# Tuning a nanobody against an ArsR/SmtB family transcription factor

The target, an ArsR/SmtB family transcription factor from Actinomycetes: MSDSNRLHLLLLLAEGSRSVRELTELSGMSQTLVSHHLTPLREQGLVTVTPRGRSNVYALCCEALAGPVRLLATLAALTPEGADACCADRSA

The starting binder, a 118-residue nanobody: EVQLVESGGGLVQPGGSLRLSCTASGMSGRASIMGWYRQAPGNQRELAATITPFGAPKYADSVKGRFTISRDKNTVYLQMNSLKPEDTAVYYCHLRLFLRPGYTEDYWGQGTQVTVSS

The site combines helical target residues, including H8, L11, L12, E15, E22, E25 and L26, with the loop around S17 and a strand carrying V57. Initially, binder F54 rests on H8, L11 and L12, while A31, I33, T52, P53 and F98 surround target L26.

All structures and outcomes here come from computational prediction, not measurement. Numbering is sequential along each chain, with no antibody scheme. Every swap is in the binder, and each variant is compared with the reference, the best design so far.

## F54→I and Y103→E

Q: What happens when CDR2 and CDR3 each give up an aromatic ring?

A: Predicted affinity decreases. F54 lay against target H8, L11 and L12, while Y103 only grazed target E22. The variant cannot be placed reliably, so neither swap can be singled out.

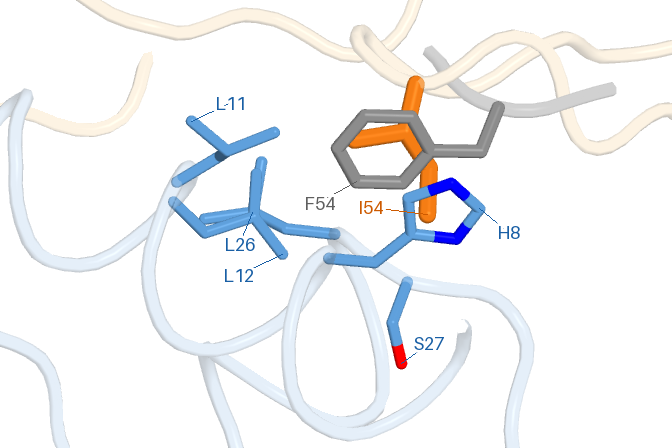
F54→I beside target H8, L11 and L12, with the old side chain gray, the new one orange and target residues blue. Dashes in these pictures mark polar contacts in a single prediction; the text goes by what most predictions agree on, which may be fewer bonds.

## G29→R and P101→A

Q: How do arginine in CDR1 and alanine in CDR3 fare?

A: The pair is expected to enhance affinity. G29 hardly reached target E15; R29 packs against it and target R70, despite R70's matching charge. A101 keeps proline's contacts with target S17 and V57, adds R18, and hydrogen-bonds to S17 through its backbone, plausibly because alanine has the amide hydrogen that proline lacks. Binder F98 also gains a backbone hydrogen bond to target R18. Both swaps enter the reference and share the credit.

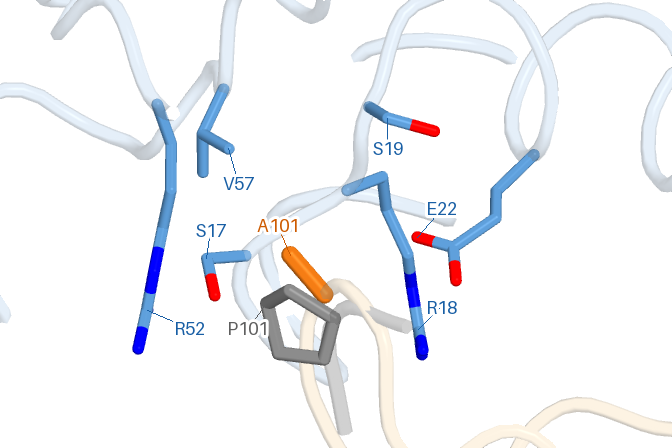
P101→A beside target S17, R18 and V57.

## L99→Q and A101→H

Q: What do two polar side chains do in CDR3?

A: The variant scores below the reference. Q99 gains a backbone hydrogen bond to target R18, which L99 only brushed. H101, however, loses alanine's bonds to target S17 and its packing on S17, R18 and V57. Histidine may be too bulky here.

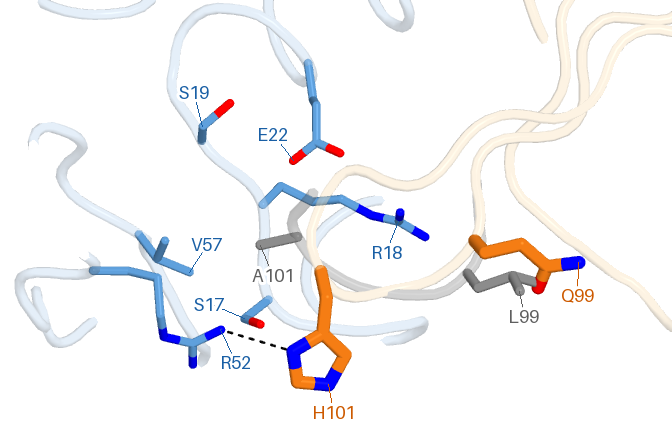
A101→H and L99→Q near target S17, R18 and V57.

## F54→Y

Q: Does a hydroxyl on this CDR2 ring matter?

A: Predicted affinity increases, and Y54 joins the reference. The ring still meets target H8, L11 and L12, so local contacts don't explain the gain. In CDR1, R29 leaves target R70 and approaches R18, while R29 and R30 form hydrogen bonds with target E15.

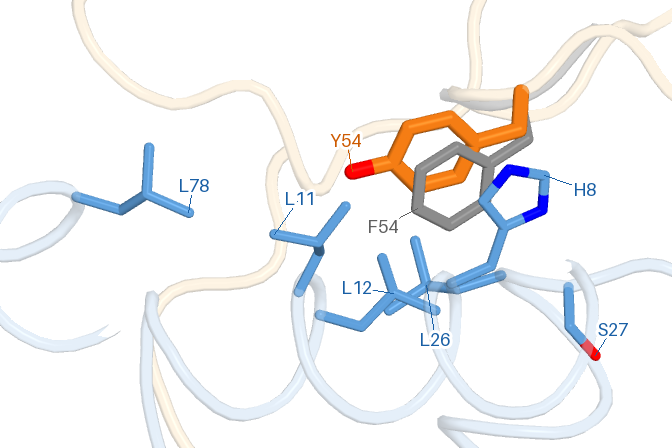
F54→Y beside target H8, L11 and L12.

## F98→Y and R100→L

Q: How does CDR3 respond to gaining a hydroxyl and losing a charge?

A: This is a poorer predicted binder. Y98 stays on target E22 and L26 but trades packing on E25 for a hydrogen bond. Position 100 skims target S17, R18 and E22 either way. Burying a hydroxyl may be costly, though the lost charge could also matter.

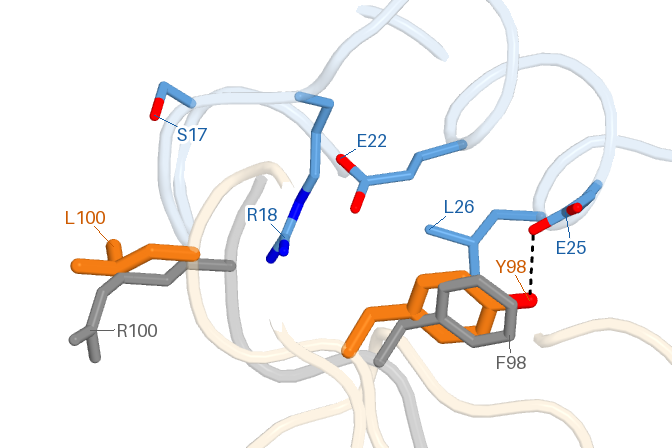
F98→Y and R100→L near target R18, E22, E25 and L26.

## A101→V and Y103→L

Q: What comes of two branched hydrophobic residues in CDR3?

A: Predicted affinity decreases sharply. V101 still touches target R18 and V57 but loses alanine's hydrogen bonds to target S17 and R52. Position 103 remains peripheral, and CDR1 loses its bonds to target E15. As with histidine, extra bulk at 101 may hold the backbone away.

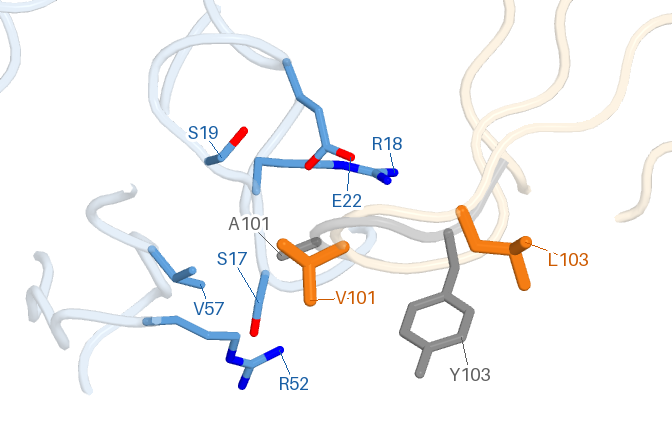
A101→V and Y103→L near target S17, R18, R52 and V57.

## A31→P and Y54→F

Q: What about proline in CDR1, with phenylalanine back in CDR2?

A: The variant scores above the reference and replaces it. A31 offered a backbone hydrogen bond to target E15 and contact with L26. P31 forgoes that bond but nestles against target L12, E15, R18 and L26. F54 keeps the same partners, and R29 returns to packing on target E15 and R70. Only proline distinguishes this variant from the earlier F54 reference, so it earns the credit, probably by filling space better.

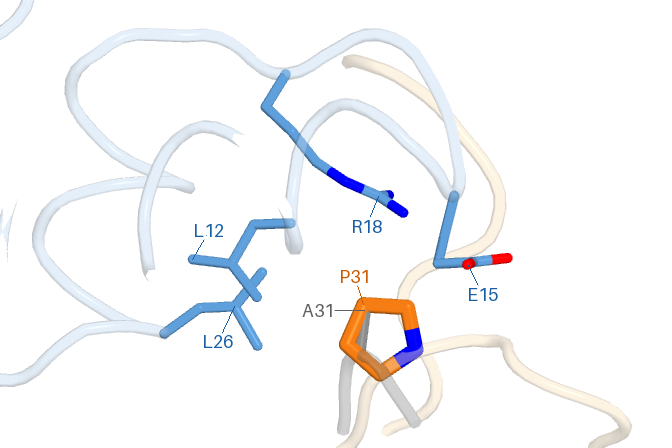
A31→P among target L12, E15, R18 and L26.

## A56→E and F98→L

Q: How do an acid in CDR2 and leucine in CDR3 perform?

A: They are expected to reduce affinity greatly. A56 lay at the fringe, by target S27 and G28, whereas F98 covered target E22, E25 and L26. No dependable complex emerges. Losing the broad ring is a plausible cause, but the added charge may contribute.

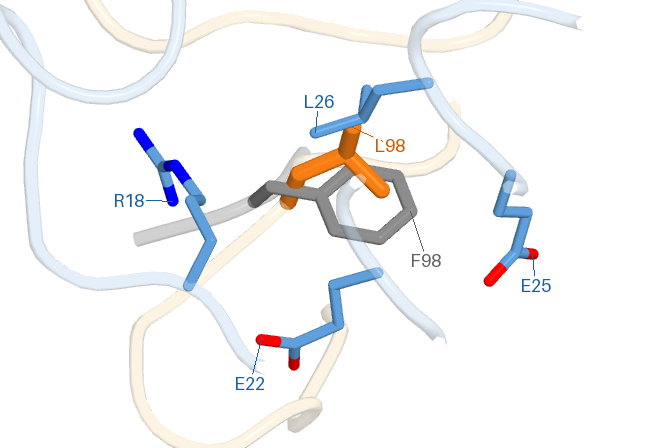
F98→L overlaid on the reference pose, near target E22, E25 and L26.

## P53→K and L99→V

Q: What follows from lysine in CDR2 and valine in CDR3?

A: The result is a far poorer predicted binder. P53 sat on target L26, and L99's backbone bonded to target R18. The variant's position is uncertain, though a charged lysine seems an awkward neighbor for leucine.

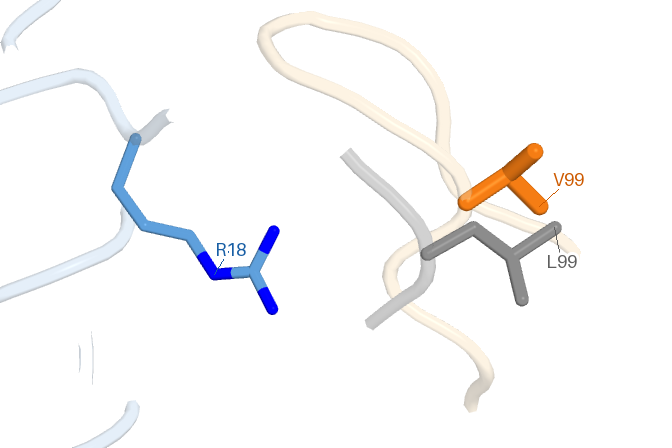
L99→V beside target R18.

## I33→R and F98→E

Q: What if charges replace hydrophobic residues in CDR1 and CDR3?

A: Predicted affinity decreases steeply. Both original residues packed against target E25 and L26, and no convincing arrangement remains. E98 would face target E22 and E25, suggesting repulsion on top of lost packing.

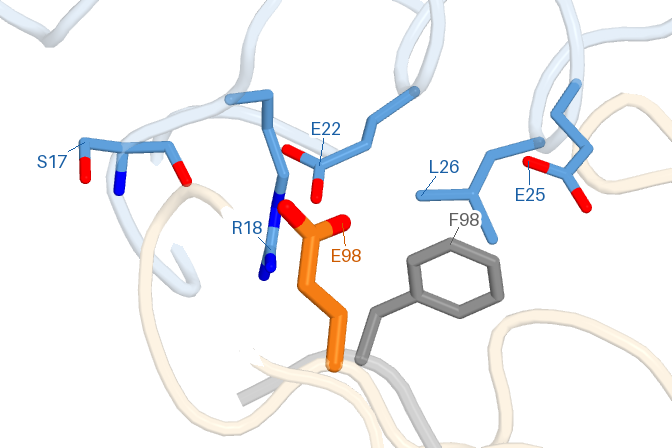
F98→E overlaid on the reference pose, near target E22, E25 and L26.

## F54→R and F98→Q

Q: How does the binder fare with two phenylalanines turned polar?

A: It scores far below the reference. F54 covered target L11 and L12, and F98 covered L26. The variant has no well-defined binding mode, perhaps because polar groups shield those leucines poorly.

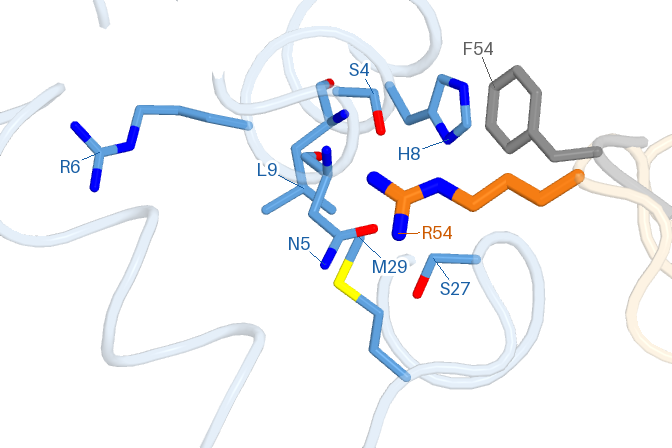
F54→R overlaid on the reference pose, near target H8, L9 and S27.

## L99→I

Q: Does moving a side-chain branch in CDR3 matter?

A: Predicted affinity is essentially unchanged, and L99 stays. I99 loses the backbone hydrogen bond to target R18 and only brushes E15 and R18, suggesting that this bond is dispensable.

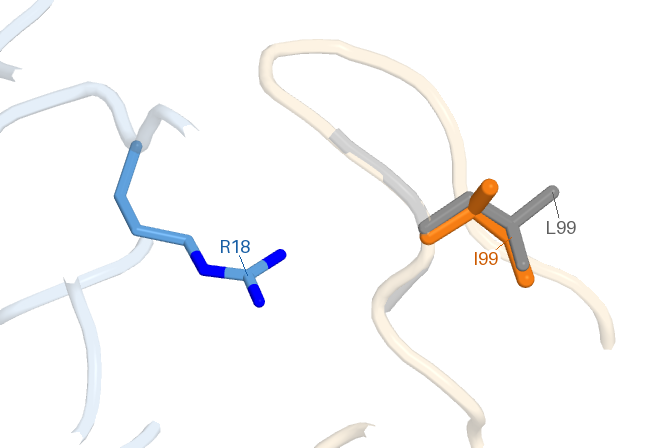
L99→I beside target R18.

## S28→G

Q: What does removing a CDR1 side chain do?

A: The variant scores level with the reference, which keeps S28. Neither residue makes lasting contact with the target, so there seems little to gain or lose.

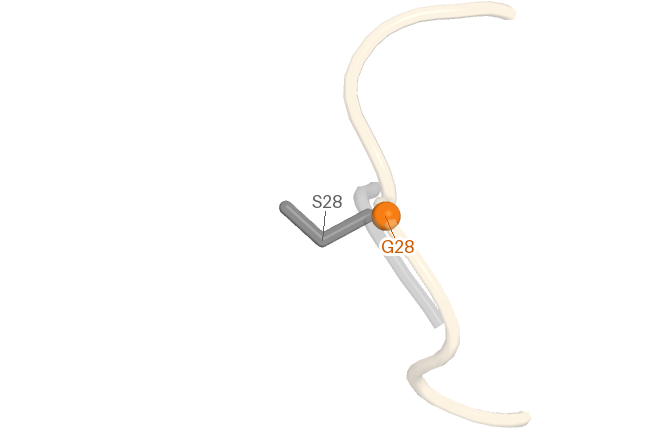
S28→G, with no target residue close enough to draw.

## F98→M

Q: Can methionine stand in for this CDR3 ring?

A: The swap is expected to reduce affinity. M98 retains the backbone bond to target R18 and packing on E22, E25 and L26, although binder L99 loses its bond to R18. A flat, rigid ring may cover this surface better than a flexible chain.

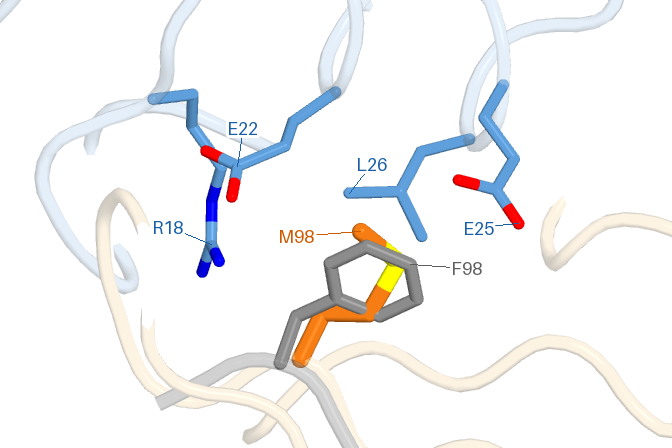
F98→M beside target R18, E22, E25 and L26.

## I33→L and P53→L

Q: How do leucines in CDR1 and CDR2 compare?

A: They make a much poorer predicted binder. I33 and P53 both rested on target L26, with I33 also touching E25. The variant finds no reliable placement. Both replacements are hydrophobic, so shape or loop geometry probably matters.

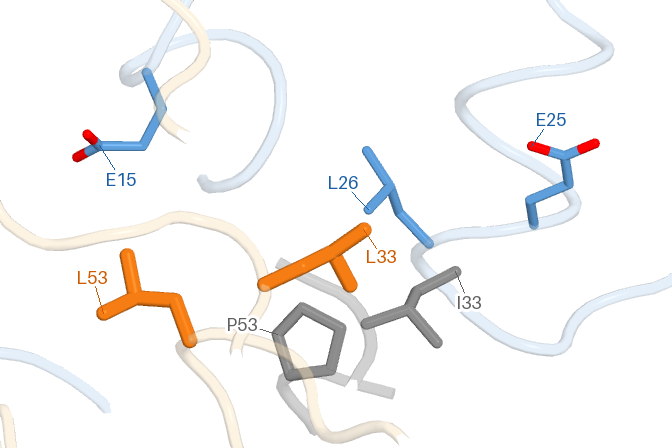
I33→L and P53→L near target E15, E25 and L26.

## I33→V and F98→M

Q: What happens when valine in CDR1 accompanies methionine in CDR3?

A: Predicted affinity decreases greatly. Both residues keep their target partners, and binder R96 forms a salt bridge with target E25, while L99 again loses its bond to R18. The drop exceeds that of F98→M alone, implicating valine, which may pack more loosely on target E25 and L26.

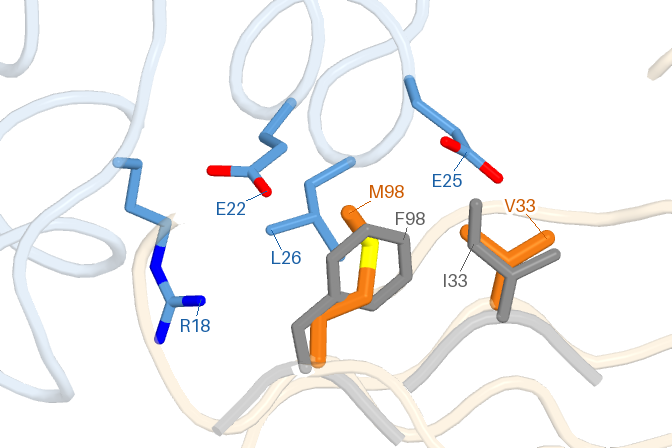
F98→M and I33→V beside target E22, E25 and L26.

## R29→I and R100→S

Q: What is the effect of replacing arginines in CDR1 and CDR3?

A: The variant scores well below the reference, by a large margin. R29 packed on target E15 and R70; I29 scarcely reaches E15. Position 100 stays marginal, but binder A101 loses packing on target S17 and R18. Lost reach or lost positive charge near the target's glutamates could be responsible.

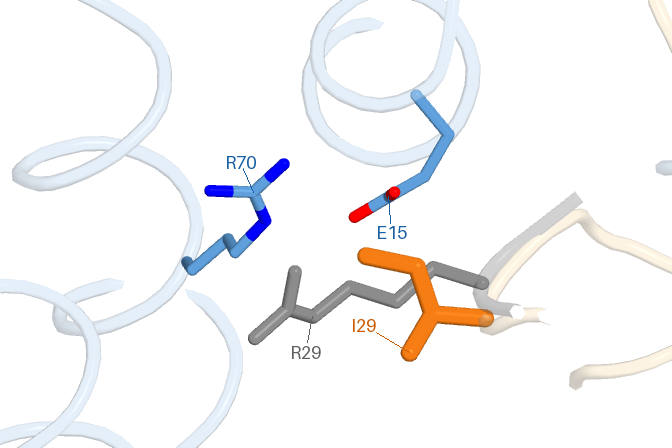
R29→I near target E15 and R70.

## P31→W and P53→I

Q: What if larger residues replace prolines in CDR1 and CDR2?

A: A large reduction in affinity is expected. P31 fitted among target L12, E15, R18 and L26, and P53 adjoined L26. No trustworthy complex is predicted. Tryptophan may overfill its space, and either swap could reshape a loop.

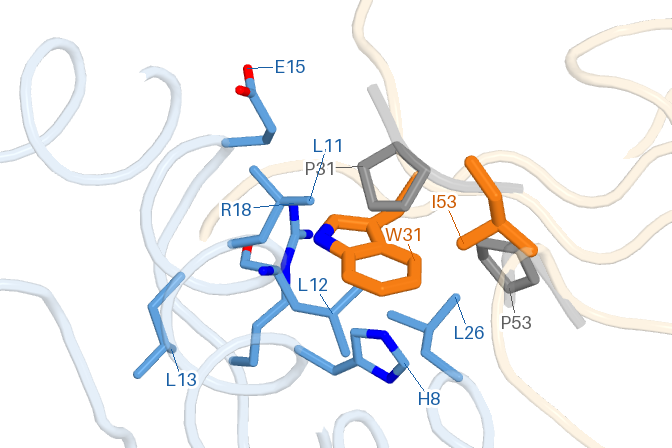
P31→W and P53→I overlaid on the reference pose, near target L12, E15, R18 and L26.

## What this target wants

The best design overall carries G29→R, A31→P and P101→A: EVQLVESGGGLVQPGGSLRLSCTASGMSRRPSIMGWYRQAPGNQRELAATITPFGAPKYADSVKGRFTISRDKNTVYLQMNSLKPEDTAVYYCHLRLFLRAGYTEDYWGQGTQVTVSS

It is a far better predicted binder than the starting nanobody, with moderate confidence in its interface.

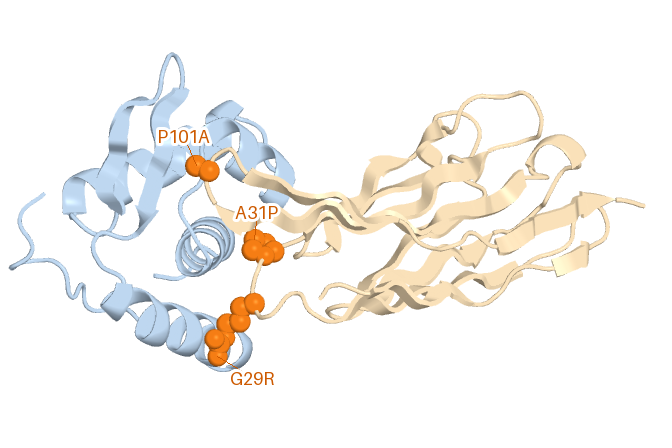
The final complex, with the target pale blue, the binder pale orange and side chains that differ from the start shown as orange spheres.

The predictions favor a close hydrophobic fit around target L26, supplied by binder P31, I33, P53 and F98 alongside T52. They favor an aromatic ring at binder position 54, over target H8, L11 and L12. Small A101 appears to let the backbone hydrogen-bond to target S17, and long R29 reaches target E15 and R70. Binder positions 28 and 99 each tolerate a conservative swap.

The predictions discourage bulk at binder positions 31 and 101, replacing F98, and putting charges against the target's leucines. Even hydrophobic swaps at 33 and 53 fare poorly. Most of these warnings come from paired swaps, so they are firmer for the combinations than for any single residue.